Side-chain swaps in a minibinder for a muconolactone isomerase domain

The target is a bacterial muconolactone isomerase domain-containing protein.

Target sequence: MRTTPTTKILAIGTINPGVEQSQVFAVLPDEVRETVDLYLDGKIEQWYSLQGKRGVAFIMNVTDPAVAHEMLEKLPLGKTHMMSFELIPLGPLNPLRFLQGMQPKP

Starting binder: LTPEEVREAERRAADGEREQQAVLRQLPPFRAGSSDPATEALLDRLLGVYMTIFAAMTALVEHAEQ

Modelled complex:
């Protein structure tokens, strides 16, 4: 009631320190394909590079963080523990709960 | 990396991000059970984008950690 429902998840994936470029490139063909599969299946809406870090931000059409996490951990970078994920639930702006023009009822 | 190489890596990363968005806009809006040739070509372009951005970010991160 004080918050709006979760309707999307922001997932921030960061390549773990010490992971070499050659390790990442070895799995990138599979990573791209599997990420696009999630996109075409409607689970990932968009994704962006993190600036100043080795990583990615996914906007996911999933409401359960556990489900989103499982999907991401099945991707090659997650499976090989080269990437760690932080999941942030998102929803409609909470201030929109304040309705205009409510009239008191006696 | 030299200052010039840092700026080039930053440019490549920004250009890669733009190209990724362009590729995503071209993907079909429906799931294909098996890939068609147009989708496979877009996946190849995305692979190139991922490699470019990752290499650029790796260089930038390693430079900053020096």
């Amino acid at each position: 009631m004080r918050t709006t429902p979760t309707t999307k998840i922001l997932a921030i994936g960061t390549i773990n320190p010490g992971v070499e470029q050659s390790q990442v490139f070895a799995v990138l063909p599979d990573e791209v394909r599997e990420t696009v599969d999630l996109y075409l299946d409607g689970k990932i809406e968009q994704w962006y590079s993190l600036q100043g870090k080795r990583g990615v931000a996914f906007i996911m059409n999933v409401t359960d963080p556990a489900v989103a996490h499982e999907m991401l951990e099945k991707l090659p970078l997650g499976k090989t523990h080269m990437m760690s994920f932080e999941l942030i639930p998102l929803g409609p702006l909470n201030p929109l709960r304040f309705l205009q023009g409510m009239q008191p009822k006696p | 990396l030299t200052p010039e190489e840092v700026r080039e890596a930053e440019r490549r990363a920004a250009d890669g991000e733009r190209e990724q968005q362009a590729v995503l806009r071209q993907l079909p809006p429906f799931r294909a059970g098996s890939s068609d040739p147009a989708t496979e070509a877009l996946l190849d372009r995305l692979l190139g984008v991922y490699m470019t951005i990752f290499a650029a970010m790796t260089a930038l991160v390693e430079h900053a950690e020096q």

All structures and binding effects described here are computed, not measured.

1. What does p.Gln21Arg + p.Met57Phe do to the starting binder? The pair is predicted to be damaging, so the start remains the baseline. Binder Gln21 only grazes target Trp47, and Met57 lightly brushes the target loop from Leu50 to Arg54. The variant cannot be placed reliably on the target, and those faint contacts do not explain why.

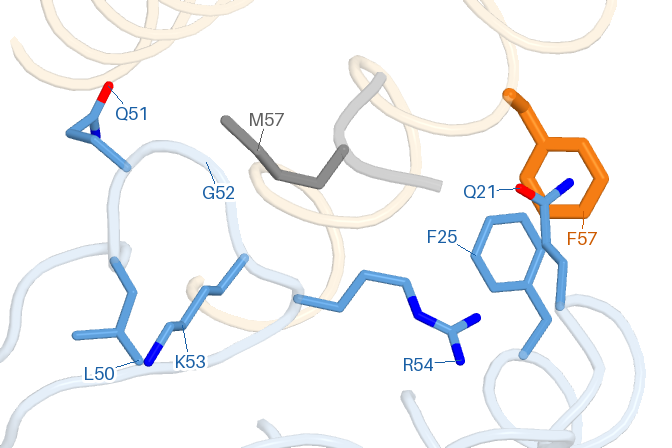
Binder p.Met57Phe on the earlier pose, with the old side chain gray, the new one orange, and target Gln21, Phe25 and Leu50 to Arg54 blue. Only one of the repeated predictions is pictured each time, with dashes for its possible hydrogen bonds; the description keeps to bonds found in a majority of the models.

2. How does p.Leu24Val + p.Leu43Asp + p.Thr58Leu fare? It is predicted to be damaging and is dropped. In the baseline, Leu24 rests against target Tyr39 and Trp47, Leu43 against target Val36, and Thr58 against target Arg54. No dependable pose emerges for the variant. A charged aspartate beside a nonpolar valine is a plausible cost, as is the shorter reach at binder position 24.

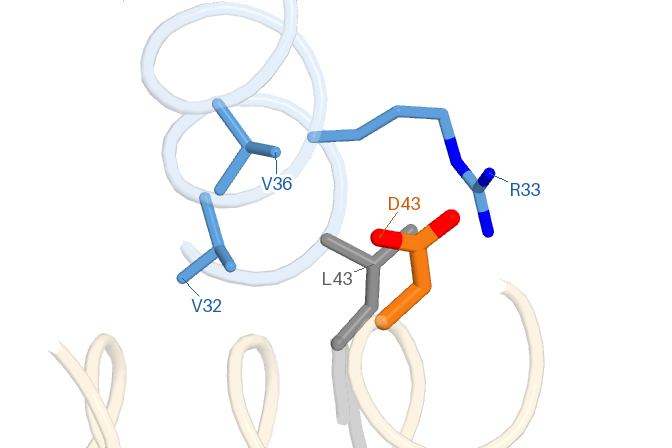
Binder p.Leu43Asp, laid onto the earlier pose, with target Val32, Arg33 and Val36.

3. What follows from p.Pro28Lys + p.Leu43Ile + p.Ala55Arg? This variant is predicted to be advantageous and becomes the baseline. Ile43 keeps the nonpolar contact with target Val36, while Lys28 skims target Tyr39 and Leu40. Arg55 lies against target Phe25, which alanine scarcely reached. Elsewhere the binder gains contacts with target Leu40, Tyr48 and Ser49 and gives up some packing at target Val32 and Tyr39. Better coverage of the phenylalanine ring may help, but no swap is tested alone.

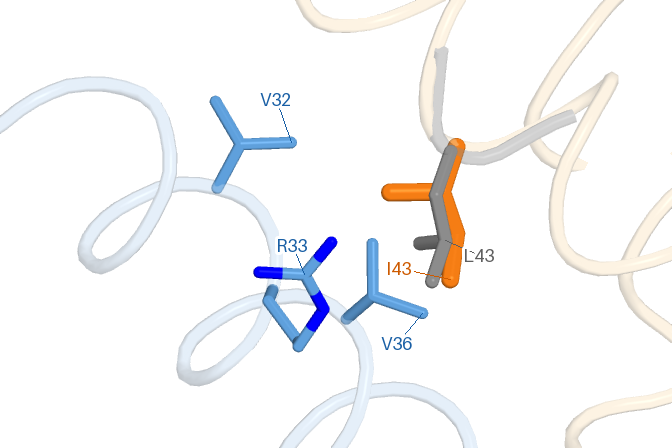
Binder p.Leu43Ile beside target Val32, Arg33 and Val36.

4. What is the effect of p.Thr39Phe + p.Tyr50Asn? The two are predicted to be strongly advantageous, and both carry forward. Thr39 had no lasting contact, whereas Phe39 covers target Val36 and Leu40, a nonpolar helix surface suited to an aromatic ring. Tyr50 leaned on target Leu28 and Val56; the smaller Asn50 just brushes target Leu28, Val32 and Trp47. The gain may reflect the new packing, easier seating without the tyrosine, or both.

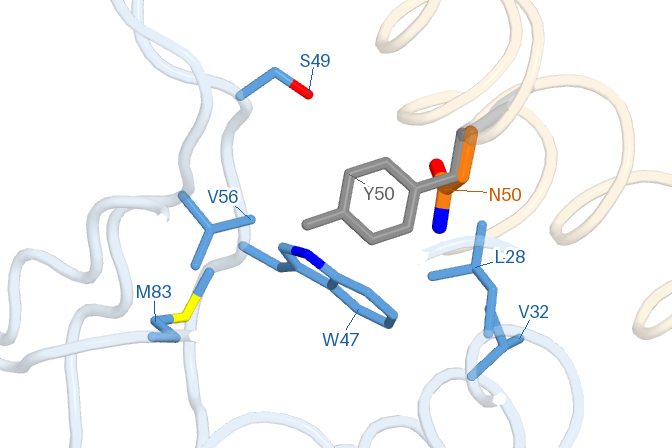
Binder p.Tyr50Asn among target Leu28, Val32, Trp47 and Val56.

5. Where does p.Leu24Ala + p.Leu27Ile + p.Ala32Gly leave the design? The swaps are predicted to be severely damaging, and the baseline stands. Leu24 had nestled against target Tyr39 and Trp47, Leu27 against target Val36, and loop residue Ala32 against target Asp37. The variant has no trustworthy pose. Alanine probably covers too little of the aromatic pair, and glycine may loosen the binder's loop.

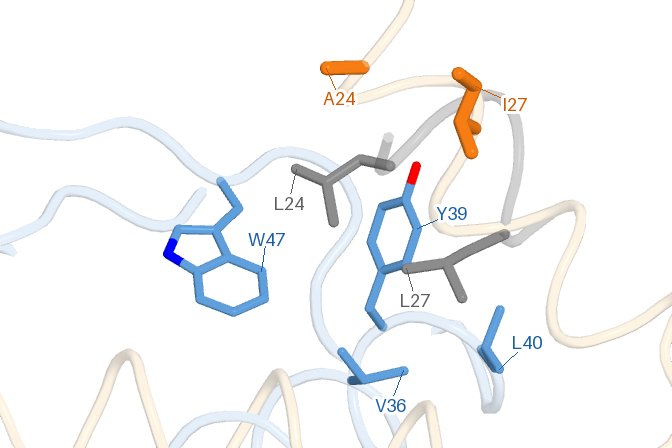
Binder p.Leu24Ala + p.Leu27Ile on the earlier pose, with target Val36, Tyr39, Leu40 and Trp47.

6. How does p.Pro3Glu + p.Ala13Leu + p.Met57Gln compare? Predicted to be advantageous, it takes over as the baseline. Met57 lay along target Gly52 to Arg54. Gln57 still rests on target Arg54 and adds hydrogen bonds to the target backbone at Leu50, Lys53 and Gly55. An amide can both donate and accept such bonds, which suits exposed backbone. This is a likely but unisolated contribution, since Leu13 only grazes target Leu50 and binder position 3 has no stable contact before or after.

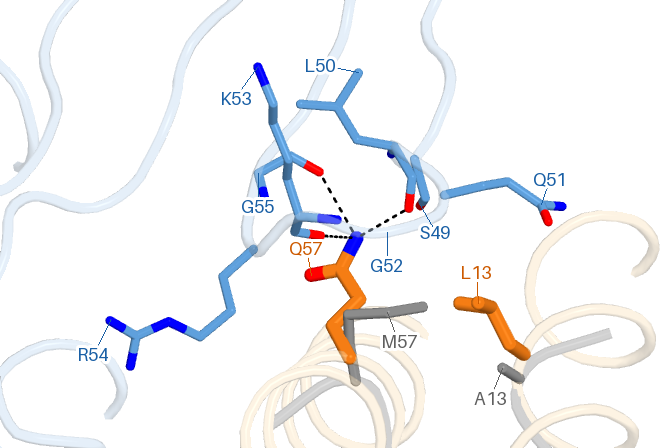
Binder p.Met57Gln + p.Ala13Leu along target Ser49 to Gly55.

7. What happens with p.Arg31Met + p.Glu40Leu + p.Ile53His? This set is predicted to be highly damaging and is not kept. Leucine cannot make the salt bridge that joined Glu40 to target Arg33, whereas Arg31 and Ile53 had only fleeting contact with target Leu40 and Ser49, respectively. The missing charge pair is a reasonable suspect, though the variant's placement is too uncertain to inspect.

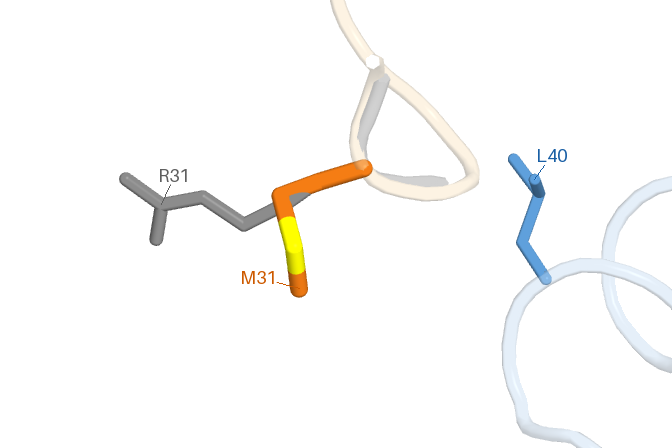
Binder p.Arg31Met, laid onto the earlier pose, near target Leu40.

8. What comes of p.Phe39Trp + p.Glu40Trp + p.Phe54Val? The variant is predicted to be severely damaging, leaving the baseline unchanged. Phe54 had fitted among target Ile15, Gln21, Val24, Phe25 and Arg54, a hollow that valine probably underfills. The tryptophans remove the partner of target Arg33 and add bulk where Phe39 met target Val36 and Leu40. With no reliable pose, any of these could be responsible.

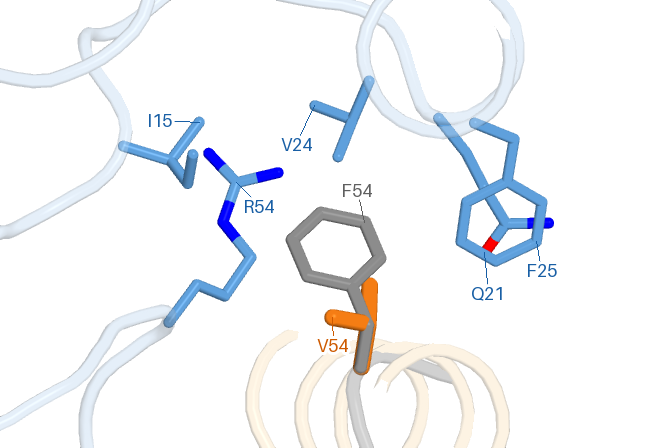
Binder p.Phe54Val on the earlier pose, with target Ile15, Gln21, Val24, Phe25 and Arg54.

9. How does the design respond to p.Lys28Arg + p.Ile53Ser + p.Gln57Trp? The combination is predicted to be strongly damaging and is set aside. Arg28 adds a hydrogen bond to target Tyr39, and Ser53 loses a faint touch on target Ser49. Trp57 lies on target Gly52 and Gln51 and keeps the bond to the target's Leu50 backbone, but not those to Lys53 and Gly55. Binder Glu17 also releases the target's Ser49 backbone. Poorer hydrogen bonding along this stretch may outweigh the additions.

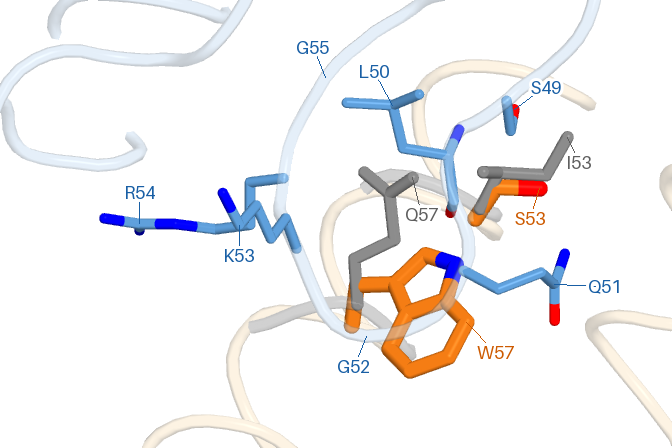
Binder p.Gln57Trp + p.Ile53Ser beside target Ser49 to Gly55.

10. What does p.Leu27Lys + p.Arg55Glu bring? Together they are predicted to be very damaging, and neither is retained. Lys27 gives up leucine's contact with target Val36, and binder Leu46 comes away from target Val32 and Trp47. Glu55 still rests on target Phe25, so its contacts reveal no cost of reversing the charge. Lost nonpolar packing is a plausible cause, despite new hydrogen bonds to target Trp47 and Asp37.

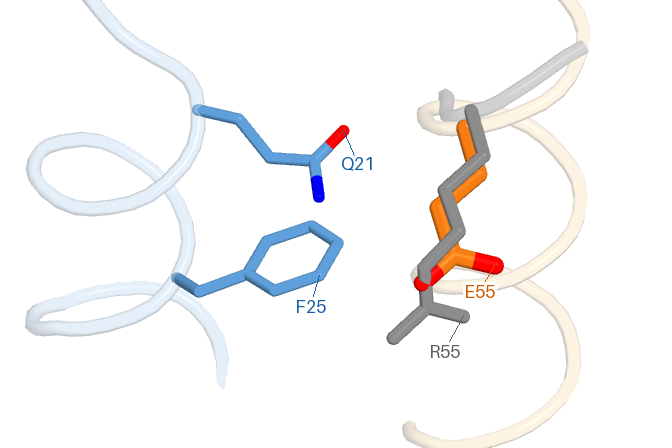
Binder p.Arg55Glu with target Gln21 and Phe25.

11. How does p.Gln21Gly + p.Leu47Arg + p.Gln57Ala turn out? It is predicted to be damaging, so the baseline holds. Binder Gln21 had bonded to the backbone of target Trp47 and leaned on target Tyr48; glycine does neither. Ala57 likewise forfeits glutamine's bonds to the target backbone. Arg47, replacing a leucine that met target Leu28 and Pro29, bonds to that proline's backbone but brings its positive charge near target Arg33, which may repel it.

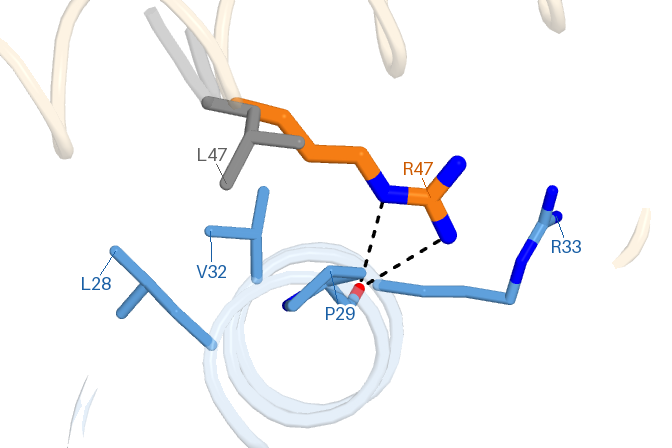
Binder p.Leu47Arg among target Leu28, Pro29, Val32 and Arg33.

12. What results from p.Leu13Tyr + p.Gln21Ile + p.Arg31Trp? These swaps are predicted to be highly damaging and go no further. The binder adopts a different pose. Ile21 meets target Tyr39 and Leu40 instead of Trp47 and Tyr48, Trp31 settles on target Arg33 and Val36, and Tyr13 finds no steady partner. The new nonpolar side chains may encourage a competing, poorer arrangement.

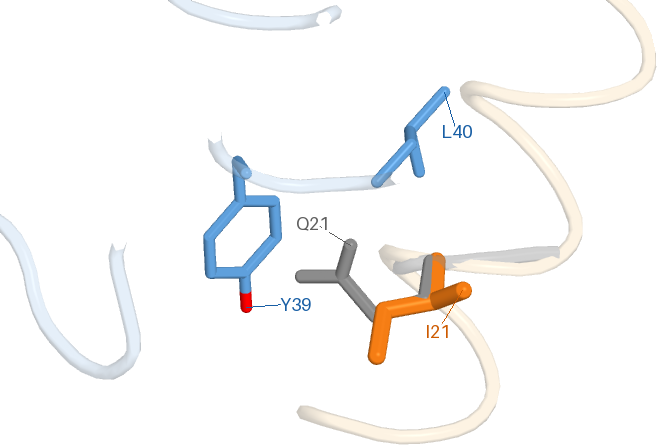
Binder p.Gln21Ile near target Tyr39 and Leu40, with the old binder laid onto the new pose.

13. What about p.Leu13Phe + p.Phe30Asn + p.Met51Gln? The variant is predicted to be damaging and is discarded. Phe13 spreads over target Ser49 to Gln51, where leucine hardly touched. However, Asn30 loses a light contact with target Leu40, and binder Ala32 leaves target Asp37. Gln51 keeps methionine's contact with target Phe25 but not with target Leu28, suggesting that a polar amide suits this oily patch less well.

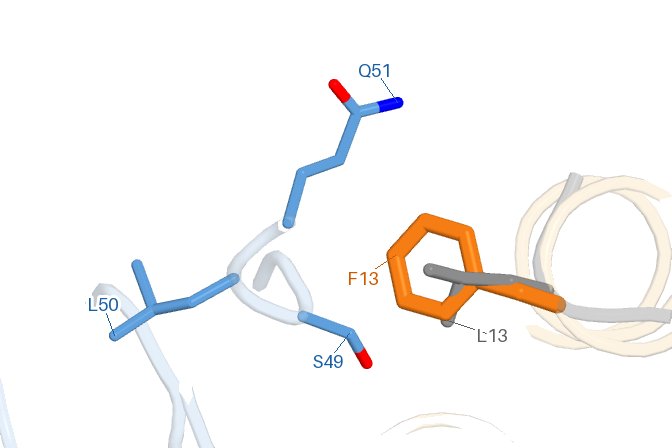
Binder p.Leu13Phe with target Ser49, Leu50 and Gln51.

14. How does p.Gln21Glu + p.Leu47Met + p.Asn50His perform? The trio is predicted to be damaging, and the baseline stays. Met47 preserves contact with target Leu28 and Pro29. His50 reaches target Leu28 and Trp47 in addition to Val32, which asparagine already met. Glu21, though, loses target Tyr48 and the bond to the target's Trp47 backbone, perhaps because a carboxylate cannot donate a hydrogen bond as an amide can.

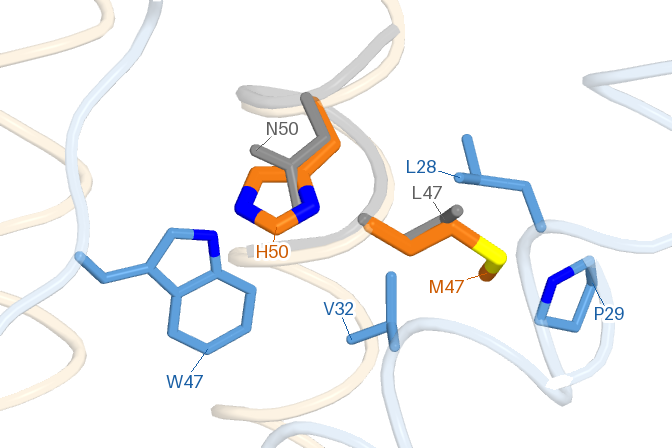
Binder p.Leu47Met + p.Asn50His with target Leu28, Pro29, Val32 and Trp47.

15. What is the outcome of p.Arg12Met + p.Ala38Arg? The pair is predicted to be tolerated, faring about as well as the baseline without replacing it. Binder position 12 is in the first helix and position 38 in the second. Neither engages the target consistently before or after, which probably explains the indifference.

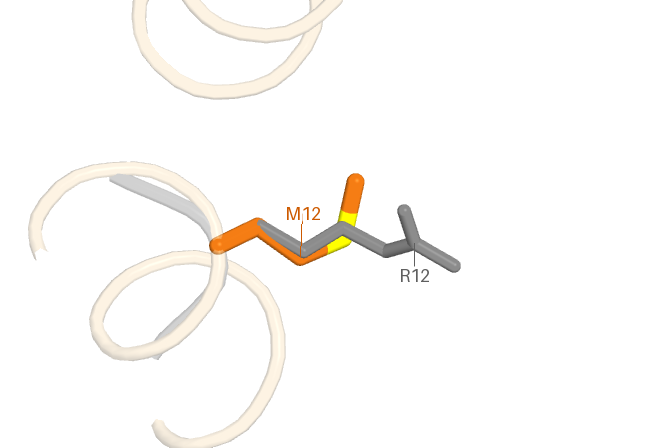
Binder p.Arg12Met, with no target residue near enough to draw.

16. What does p.Glu40Asp + p.Asn50Tyr + p.Phe54Lys do? It is predicted to be severely damaging and is not adopted. Asp40 maintains the salt bridge to target Arg33, and Tyr50 contacts target Leu28, Val32 and Trp47, hydrogen bonding to the tryptophan. Of phenylalanine's former partners, Lys54 retains only target Phe25. Vacating that largely nonpolar hollow is a likely cost, although restoring the bulky tyrosine may also contribute.

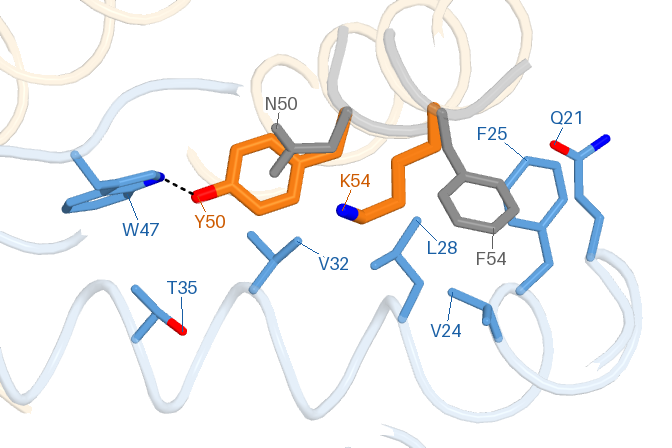
Binder p.Phe54Lys + p.Asn50Tyr with target Gln21, Val24, Phe25, Leu28, Val32 and Trp47.

The best design overall is variant 6, which also carries the swaps of variants 3 and 4. Relative to the start, these changes are predicted to be strongly advantageous.

Final binder: LTEEEVREAERRLADGEREQQAVLRQLKPFRAGSSDPAFEALIDRLLGVNMTIFRAQTALVEHAEQ

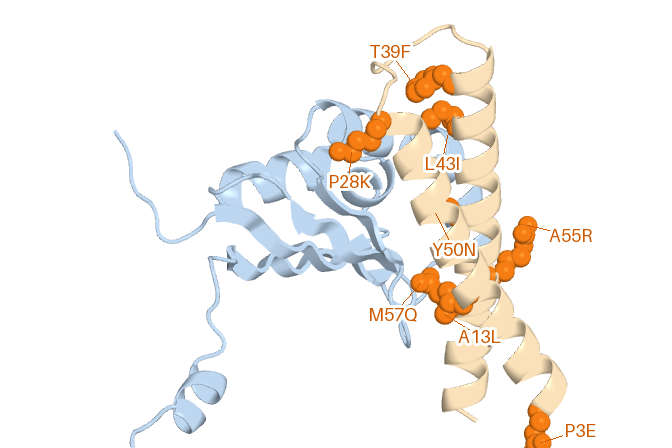
The final complex, with the target pale blue, the binder pale orange and side chains that differ from the start as orange spheres.

What does this target want from a binder? Because the swaps come in groups, each preference is an inference. The predictions favor a broad nonpolar face, with Phe54 in the hollow by target Ile15, Val24 and Phe25, and Leu24 on target Tyr39 and Trp47. Binder Leu27, Phe39 and Ile43 surround target Val36, while binder Leu46, Leu47 and Met51 cover the target surface from Phe25 to Val32. The long side chain of binder Arg55 adds to the packing on target Phe25.

Around that face, the predictions favor glutamines at binder positions 21 and 57 to bond with the target backbone, and an acid at position 40 opposite target Arg33. They also lean toward a small asparagine at binder position 50, where larger rings touch more of the target yet appear in poorer variants. They disfavor variants that shrink the nonpolar anchors or make them charged, replace either glutamine, or bring a positive charge near target Arg33. Binder positions 12 and 38, which lack steady target contacts, appear to leave room for change.